Our starting design is a nanobody directed at subunit C of a bacterial NADH-quinone oxidoreductase. Nothing here is measured: the structures and the binding effects are all computational predictions.

Here is the target: MEKGRARLGDPEKGRHEVSQPVNHPAILETKEAFGETTLVVDPARIVDLCRHLKDSEKYVRLSGITAVDMHPAEPRFEVIYHLHSIEKNHRLRLKCLVSGVNPEIDSATGVWRSANWYEREVFDMFGIGFRNHPNLVRILMPIDWEGHPLRKDYPVHGYKYSYPSE

And here is the nanobody: QWQLVESGGGLVQAGGSLRLSCTASGFTLSDYPTGWYRQTAGNEREWVAFIFKQGNTLYADSVKGRFTISRDNAKNTVYLQMNSLKPEDTAVYYCAAFDYGGYYPDHWGQGTPVTVSS

We number sequentially along each chain, without an antibody scheme. The binder's framework residues Tyr37 and Trp47 meet a target loop at Glu74 and Pro75. In CDR2, Phe50, Phe52 and Leu58 cover a largely nonpolar target patch that includes Leu28, Val40 and Leu97, while Asn56 hydrogen-bonds to the backbone of Leu28. From CDR3, Tyr103 hydrogen-bonds to target Glu29. This design is our first incumbent, the best so far, on which a round's substitutions are made.

## Round 1: positions 58 and 104

We change Leu58 to Val and Tyr104 to Arg, and the predicted outcome for target engagement is a large loss. Leu58 rests against target Leu28 and Asp42, and Tyr104, in CDR3, against target Pro72 and Ala73. The variant cannot be placed reliably. Valine may be too short, but we cannot separate the two substitutions.

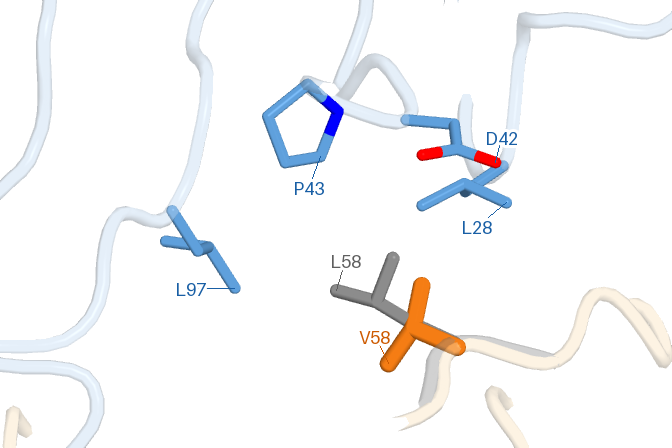
Leu58 to Val, overlaid on the incumbent's pose, with the old side chain gray, the new one orange, and target Leu28, Asp42, Pro43 and Leu97 blue. Only one of the repeated predictions is pictured each time, with dashes for its possible hydrogen bonds; the text counts only contacts that most of the models share.

## Round 2: positions 52 and 54

Within CDR2, Phe52 to Tyr with Gln54 to Met is predicted to weaken binding greatly. Phe52 normally covers target Leu28 and Val40, and Gln54 lies against target Glu29. No dependable pose emerges. A hydroxyl may be unwelcome on that greasy patch, or methionine a poor neighbour for an acid.

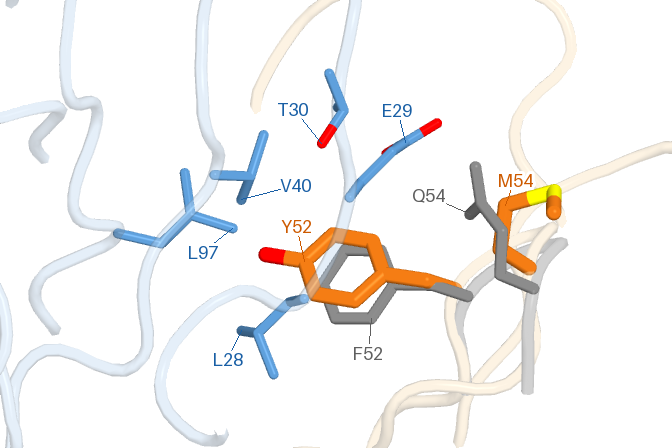
Phe52 to Tyr and Gln54 to Met, overlaid on the incumbent's pose near target Leu28, Glu29 and Val40.

## Round 3: positions 54 and 58

Our model estimates that Gln54 to Ala with Leu58 to Phe sharply diminishes binding. The variant's placement is uncertain, so we reason from the old contacts: alanine may fall short of target Glu29, and phenylalanine may crowd target Leu28 and Asp42.

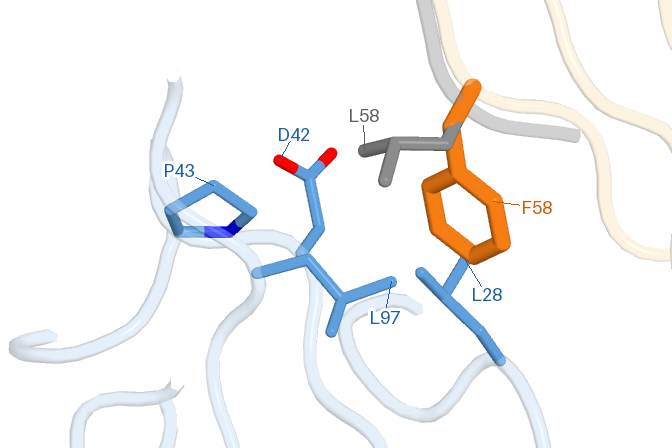
Leu58 to Phe, overlaid on the incumbent's pose near target Leu28, Asp42 and Pro43.

## Round 4: position 52

With Phe52 to Trp alone, the modelled interface is far worse than the incumbent's. The binder finds no convincing position. Tryptophan is still aromatic, so the likely trouble is fitting its larger ring against target Leu28 and Val40.

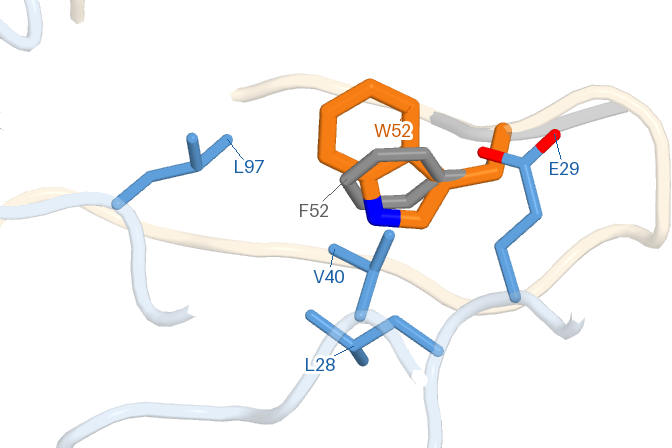
Phe52 to Trp, overlaid on the incumbent's pose near target Leu28, Val40 and Leu97.

## Round 5: positions 50 and 58

For Phe50 to Trp with Leu58 to Asn, predicted binding deteriorates severely. Phe50 sits on target Pro75 and Leu97, where extra bulk may not fit, and asparagine would offer target Leu28 a polar partner. Without a trustworthy pose, either explanation remains possible.

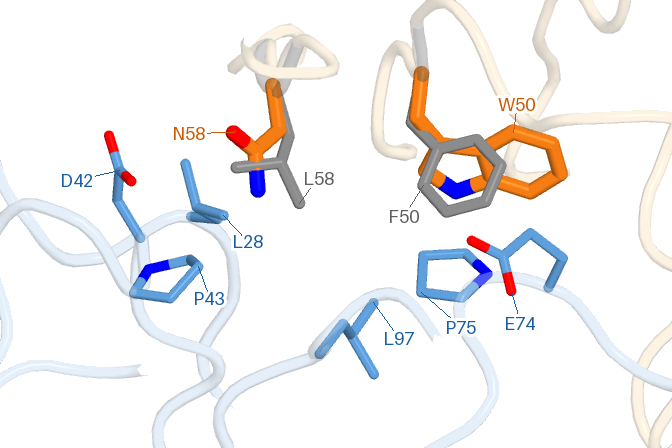
Phe50 to Trp and Leu58 to Asn, overlaid on the incumbent's pose near target Leu28, Asp42, Pro75 and Leu97.

## Round 6: position 102

In CDR3 we change Gly102 to Asp, and the computed outcome is a large improvement. Glycine makes no stable contact, and aspartate only grazes target Lys31. Charge attraction or a less floppy loop might help, but so faint a contact does not explain the gain. This variant becomes the incumbent.

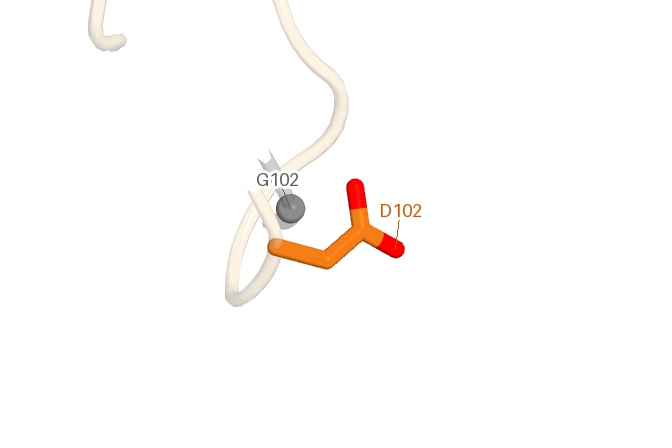
Gly102 to Asp, with no target residue near enough to draw.

## Round 7: positions 50 and 57

Phe50 to Tyr with Thr57 to Asn, both in CDR2, is predicted to weaken binding. Tyrosine stays on target Pro75 and Leu97 and adds a hydrogen bond to the backbone of Glu74. Position 57 just brushes target Leu28 either way.

But the pose shifts. Although binder Tyr100 gains contact with target Lys31, Leu58 loses target Asp42, and Tyr103 loses target Val40 and Leu97. The lost packing seems to outweigh the new bond, and we keep the incumbent.

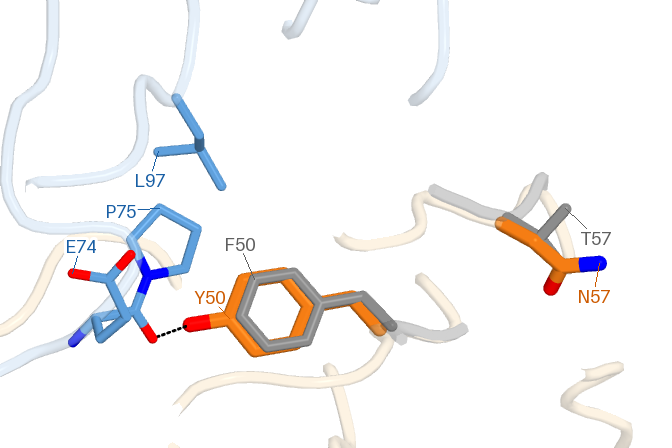
Phe50 to Tyr and Thr57 to Asn, with target Glu74, Pro75 and Leu97.

## Round 8: position 58

Our model estimates that Leu58 to Lys greatly diminishes binding. In the incumbent, leucine touches target Leu28, Asp42 and Pro43. You might expect lysine to pair with the aspartate, yet no reliable pose results. This site appears to value nonpolar packing over an opposite charge.

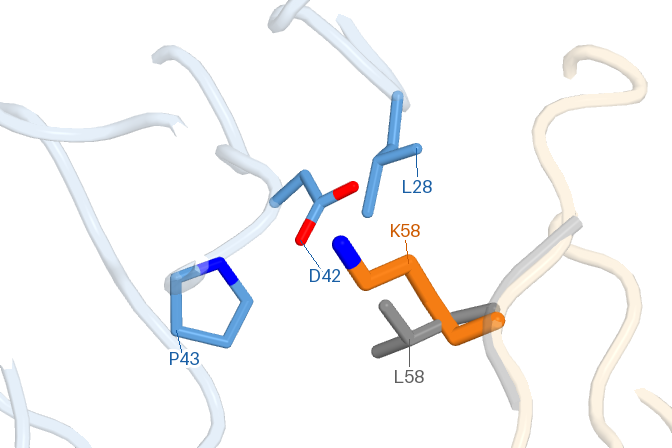
Leu58 to Lys, overlaid on the incumbent's pose near target Leu28, Asp42 and Pro43.

## Round 9: positions 30 and 54

With Ser30 to Asp and Gln54 to Gly, the modelled interface falls far below the incumbent's. Ser30, in CDR1, has no lasting target contact, whereas Gln54 meets target Glu29. Glycine could remove that contact and loosen CDR2, but the pose is unresolved and neither substitution is tested alone.

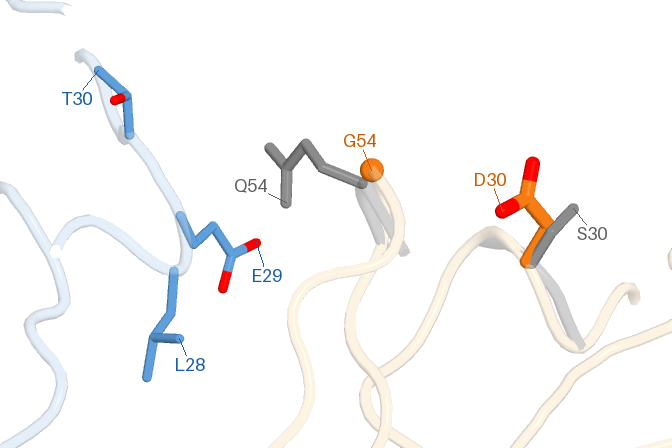
Ser30 to Asp and Gln54 to Gly, overlaid on the incumbent's pose near target Leu28, Glu29 and Thr30.

## Round 10: positions 33 and 104

For Pro33 to Val with Tyr104 to Arg, predicted binding improves. Position 33, in CDR1, has no steady hold on the target before or after. Tyr104 lay against target Met70, Pro72 and Ala73, while arginine comes near the similarly charged target Lys152. Binder Leu58 also loses target Pro43, and Tyr103 loses target Lys31.

These contacts do not explain the gain. We carry both substitutions forward, and arginine's acceptance here casts suspicion on Leu58 to Val in round 1.

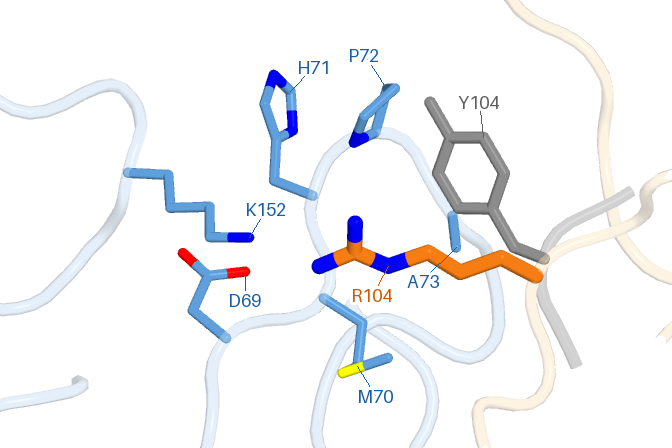
Tyr104 to Arg, with target Met70, Pro72, Ala73 and Lys152.

## Round 11: positions 99 and 100

The predicted outcome of Asp99 to Leu with Tyr100 to Trp, both in CDR3, is an improvement. Neither residue at 99 holds a target contact. Tyr100 lay on target Glu29 and Lys31, whereas tryptophan lies against target Lys3 and Arg7, whose long, positive side chains can suit a broad aromatic ring.

Meanwhile, binder Lys53 gains a salt bridge to target Glu29, Asn56 adds a hydrogen bond to the backbone of target Ile27, and Leu58 regains target Pro43. The benefit may be spread across these contacts. Both substitutions join the incumbent.

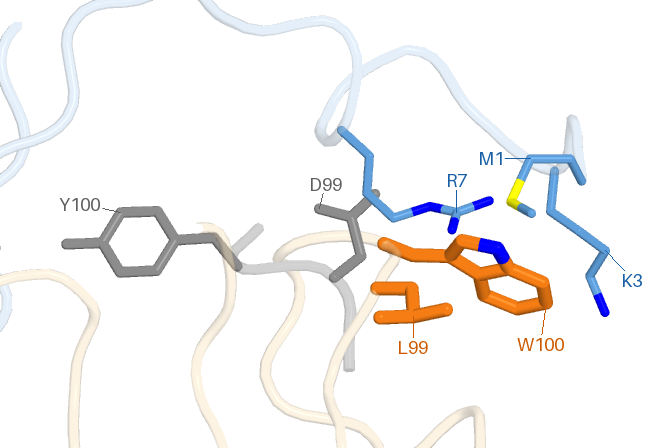
Asp99 to Leu and Tyr100 to Trp, with the old binder overlaid on the new pose near target Met1, Lys3 and Arg7.

## Round 12: positions 56 and 58

Asn56 to Val with Leu58 to Lys is predicted to weaken binding drastically. There is no credible pose. Valine's side chain cannot reproduce asparagine's hydrogen bonds to the target backbone at Ile27 and Leu28, but lysine alone was already damaging, so valine's share is unknown.

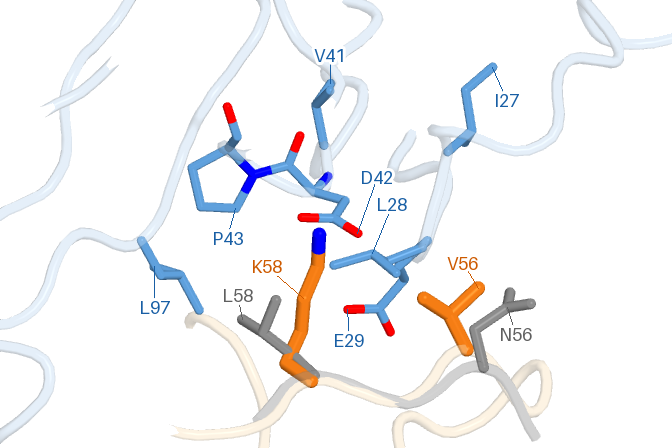
Asn56 to Val and Leu58 to Lys, overlaid on the incumbent's pose near target Ile27, Leu28, Asp42 and Pro43.

## Round 13: position 52

Our model estimates that Phe52 to Tyr, now alone, sharply diminishes binding. The ring still meets target Leu28, Glu29 and Val40, but binder Phe50, Leu58 and Tyr103 lose target Leu97, Pro43 and Val40, respectively. Accommodating one hydroxyl seems to disturb the surrounding fit. Together with round 4, this suggests little room to spare.

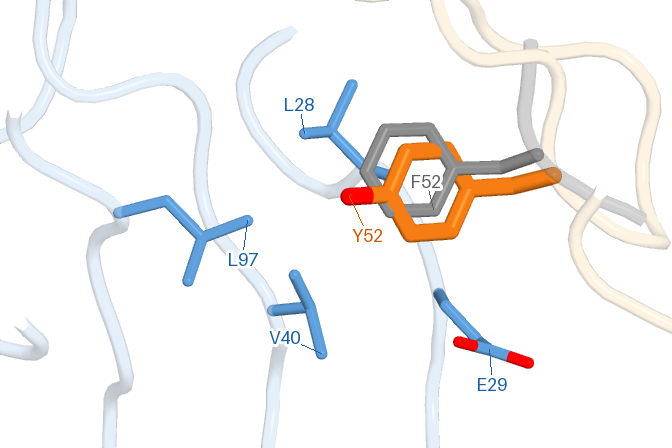
Phe52 to Tyr, with target Leu28, Glu29, Val40 and Leu97.

## Round 14: positions 100 and 103

With Trp100 to Gly and Tyr103 to Ser, the modelled interface is worse than the incumbent's. Glycine gives up target Lys3 and Arg7. Serine hydrogen-bonds to target Glu78, replacing tyrosine's bond to Glu29 and its packing against Val40 and Leu97. One polar contact apparently cannot repay the loss of two rings.

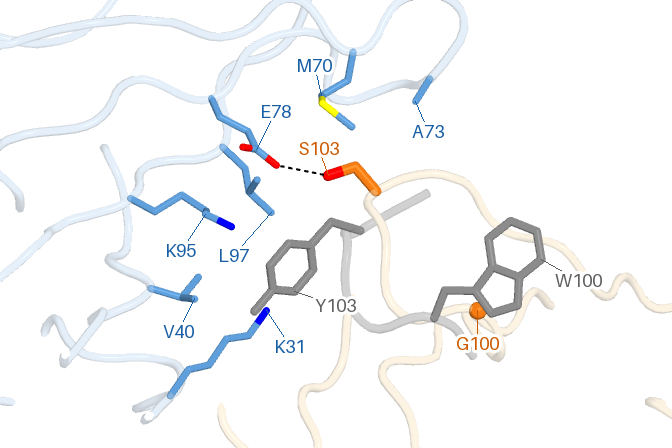
Trp100 to Gly and Tyr103 to Ser, with target Val40, Glu78 and Leu97.

## Round 15: positions 99 and 103

For Leu99 to Asp with Tyr103 to Ser, predicted binding deteriorates greatly. Aspartate forms a salt bridge to target Lys31 where leucine had no partner, but serine drops tyrosine's contacts and only skims target Met70, Ala73 and Glu78.

The pose moves: binder Trp100 gains target Val40, Phe50 loses target Leu97, and the backbone of Gly101 loses its hydrogen bond to target Lys31. The salt bridge seems insufficient compensation, and the incumbent stays.

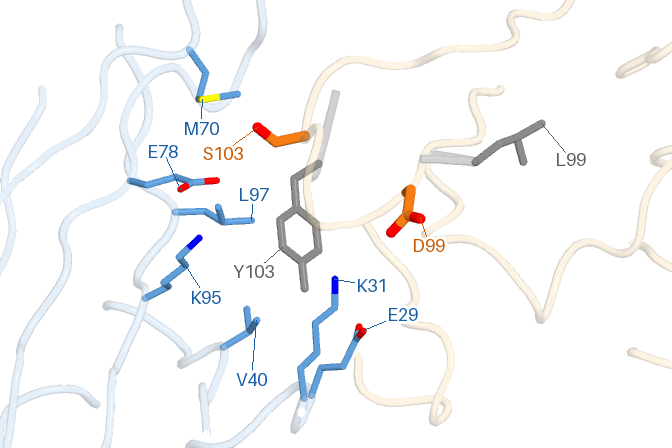
Leu99 to Asp and Tyr103 to Ser, with target Lys31, Val40, Met70 and Glu78.

## The design and its lessons

The best design overall comes from round 11 and carries Pro33 to Val, Asp99 to Leu, Tyr100 to Trp, Gly102 to Asp and Tyr104 to Arg. Its interface is confidently modelled, and its predicted binding is far better than the start's.

Here is its sequence: QWQLVESGGGLVQAGGSLRLSCTASGFTLSDYVTGWYRQTAGNEREWVAFIFKQGNTLYADSVKGRFTISRDNAKNTVYLQMNSLKPEDTAVYYCAAFLWGDYRPDHWGQGTPVTVSS

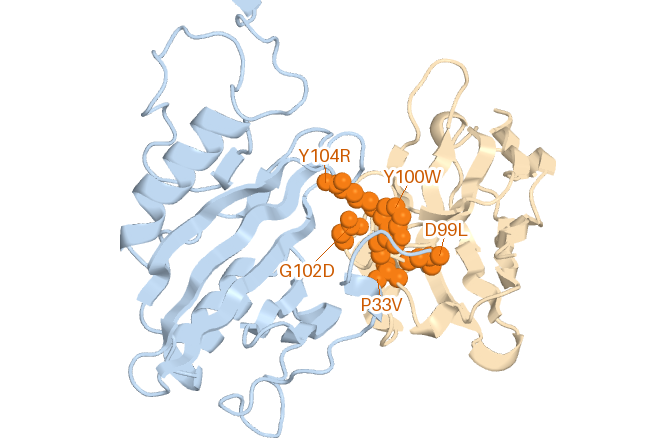
The whole final complex, with the target pale blue, the binder pale orange, and side chains that differ from the start as orange spheres.

So what does this target want? The predictions favor a closely fitted nonpolar core, with binder Phe50, Phe52 and Leu58 over target Leu28, Val40, Pro75 and Leu97. Around it, binder Tyr37 and Trp47 hold the target's Glu74 loop, Asn56 bonds to the target backbone, and Lys53 and Tyr103 engage target Glu29.

In CDR3, they favor aspartate at 102, the only gain traced to a single substitution, and aromatic rings at 100 and 103. Val33 with Arg104, and Leu99 with Trp100, earn their places as pairs.

They argue against enlarging Phe52 or putting lysine at 58 and, less directly, against other replacements of Phe50, Gln54, Asn56 or Leu58. Above all, they favor preserving the core's packing over trading it for a new hydrogen bond or salt bridge.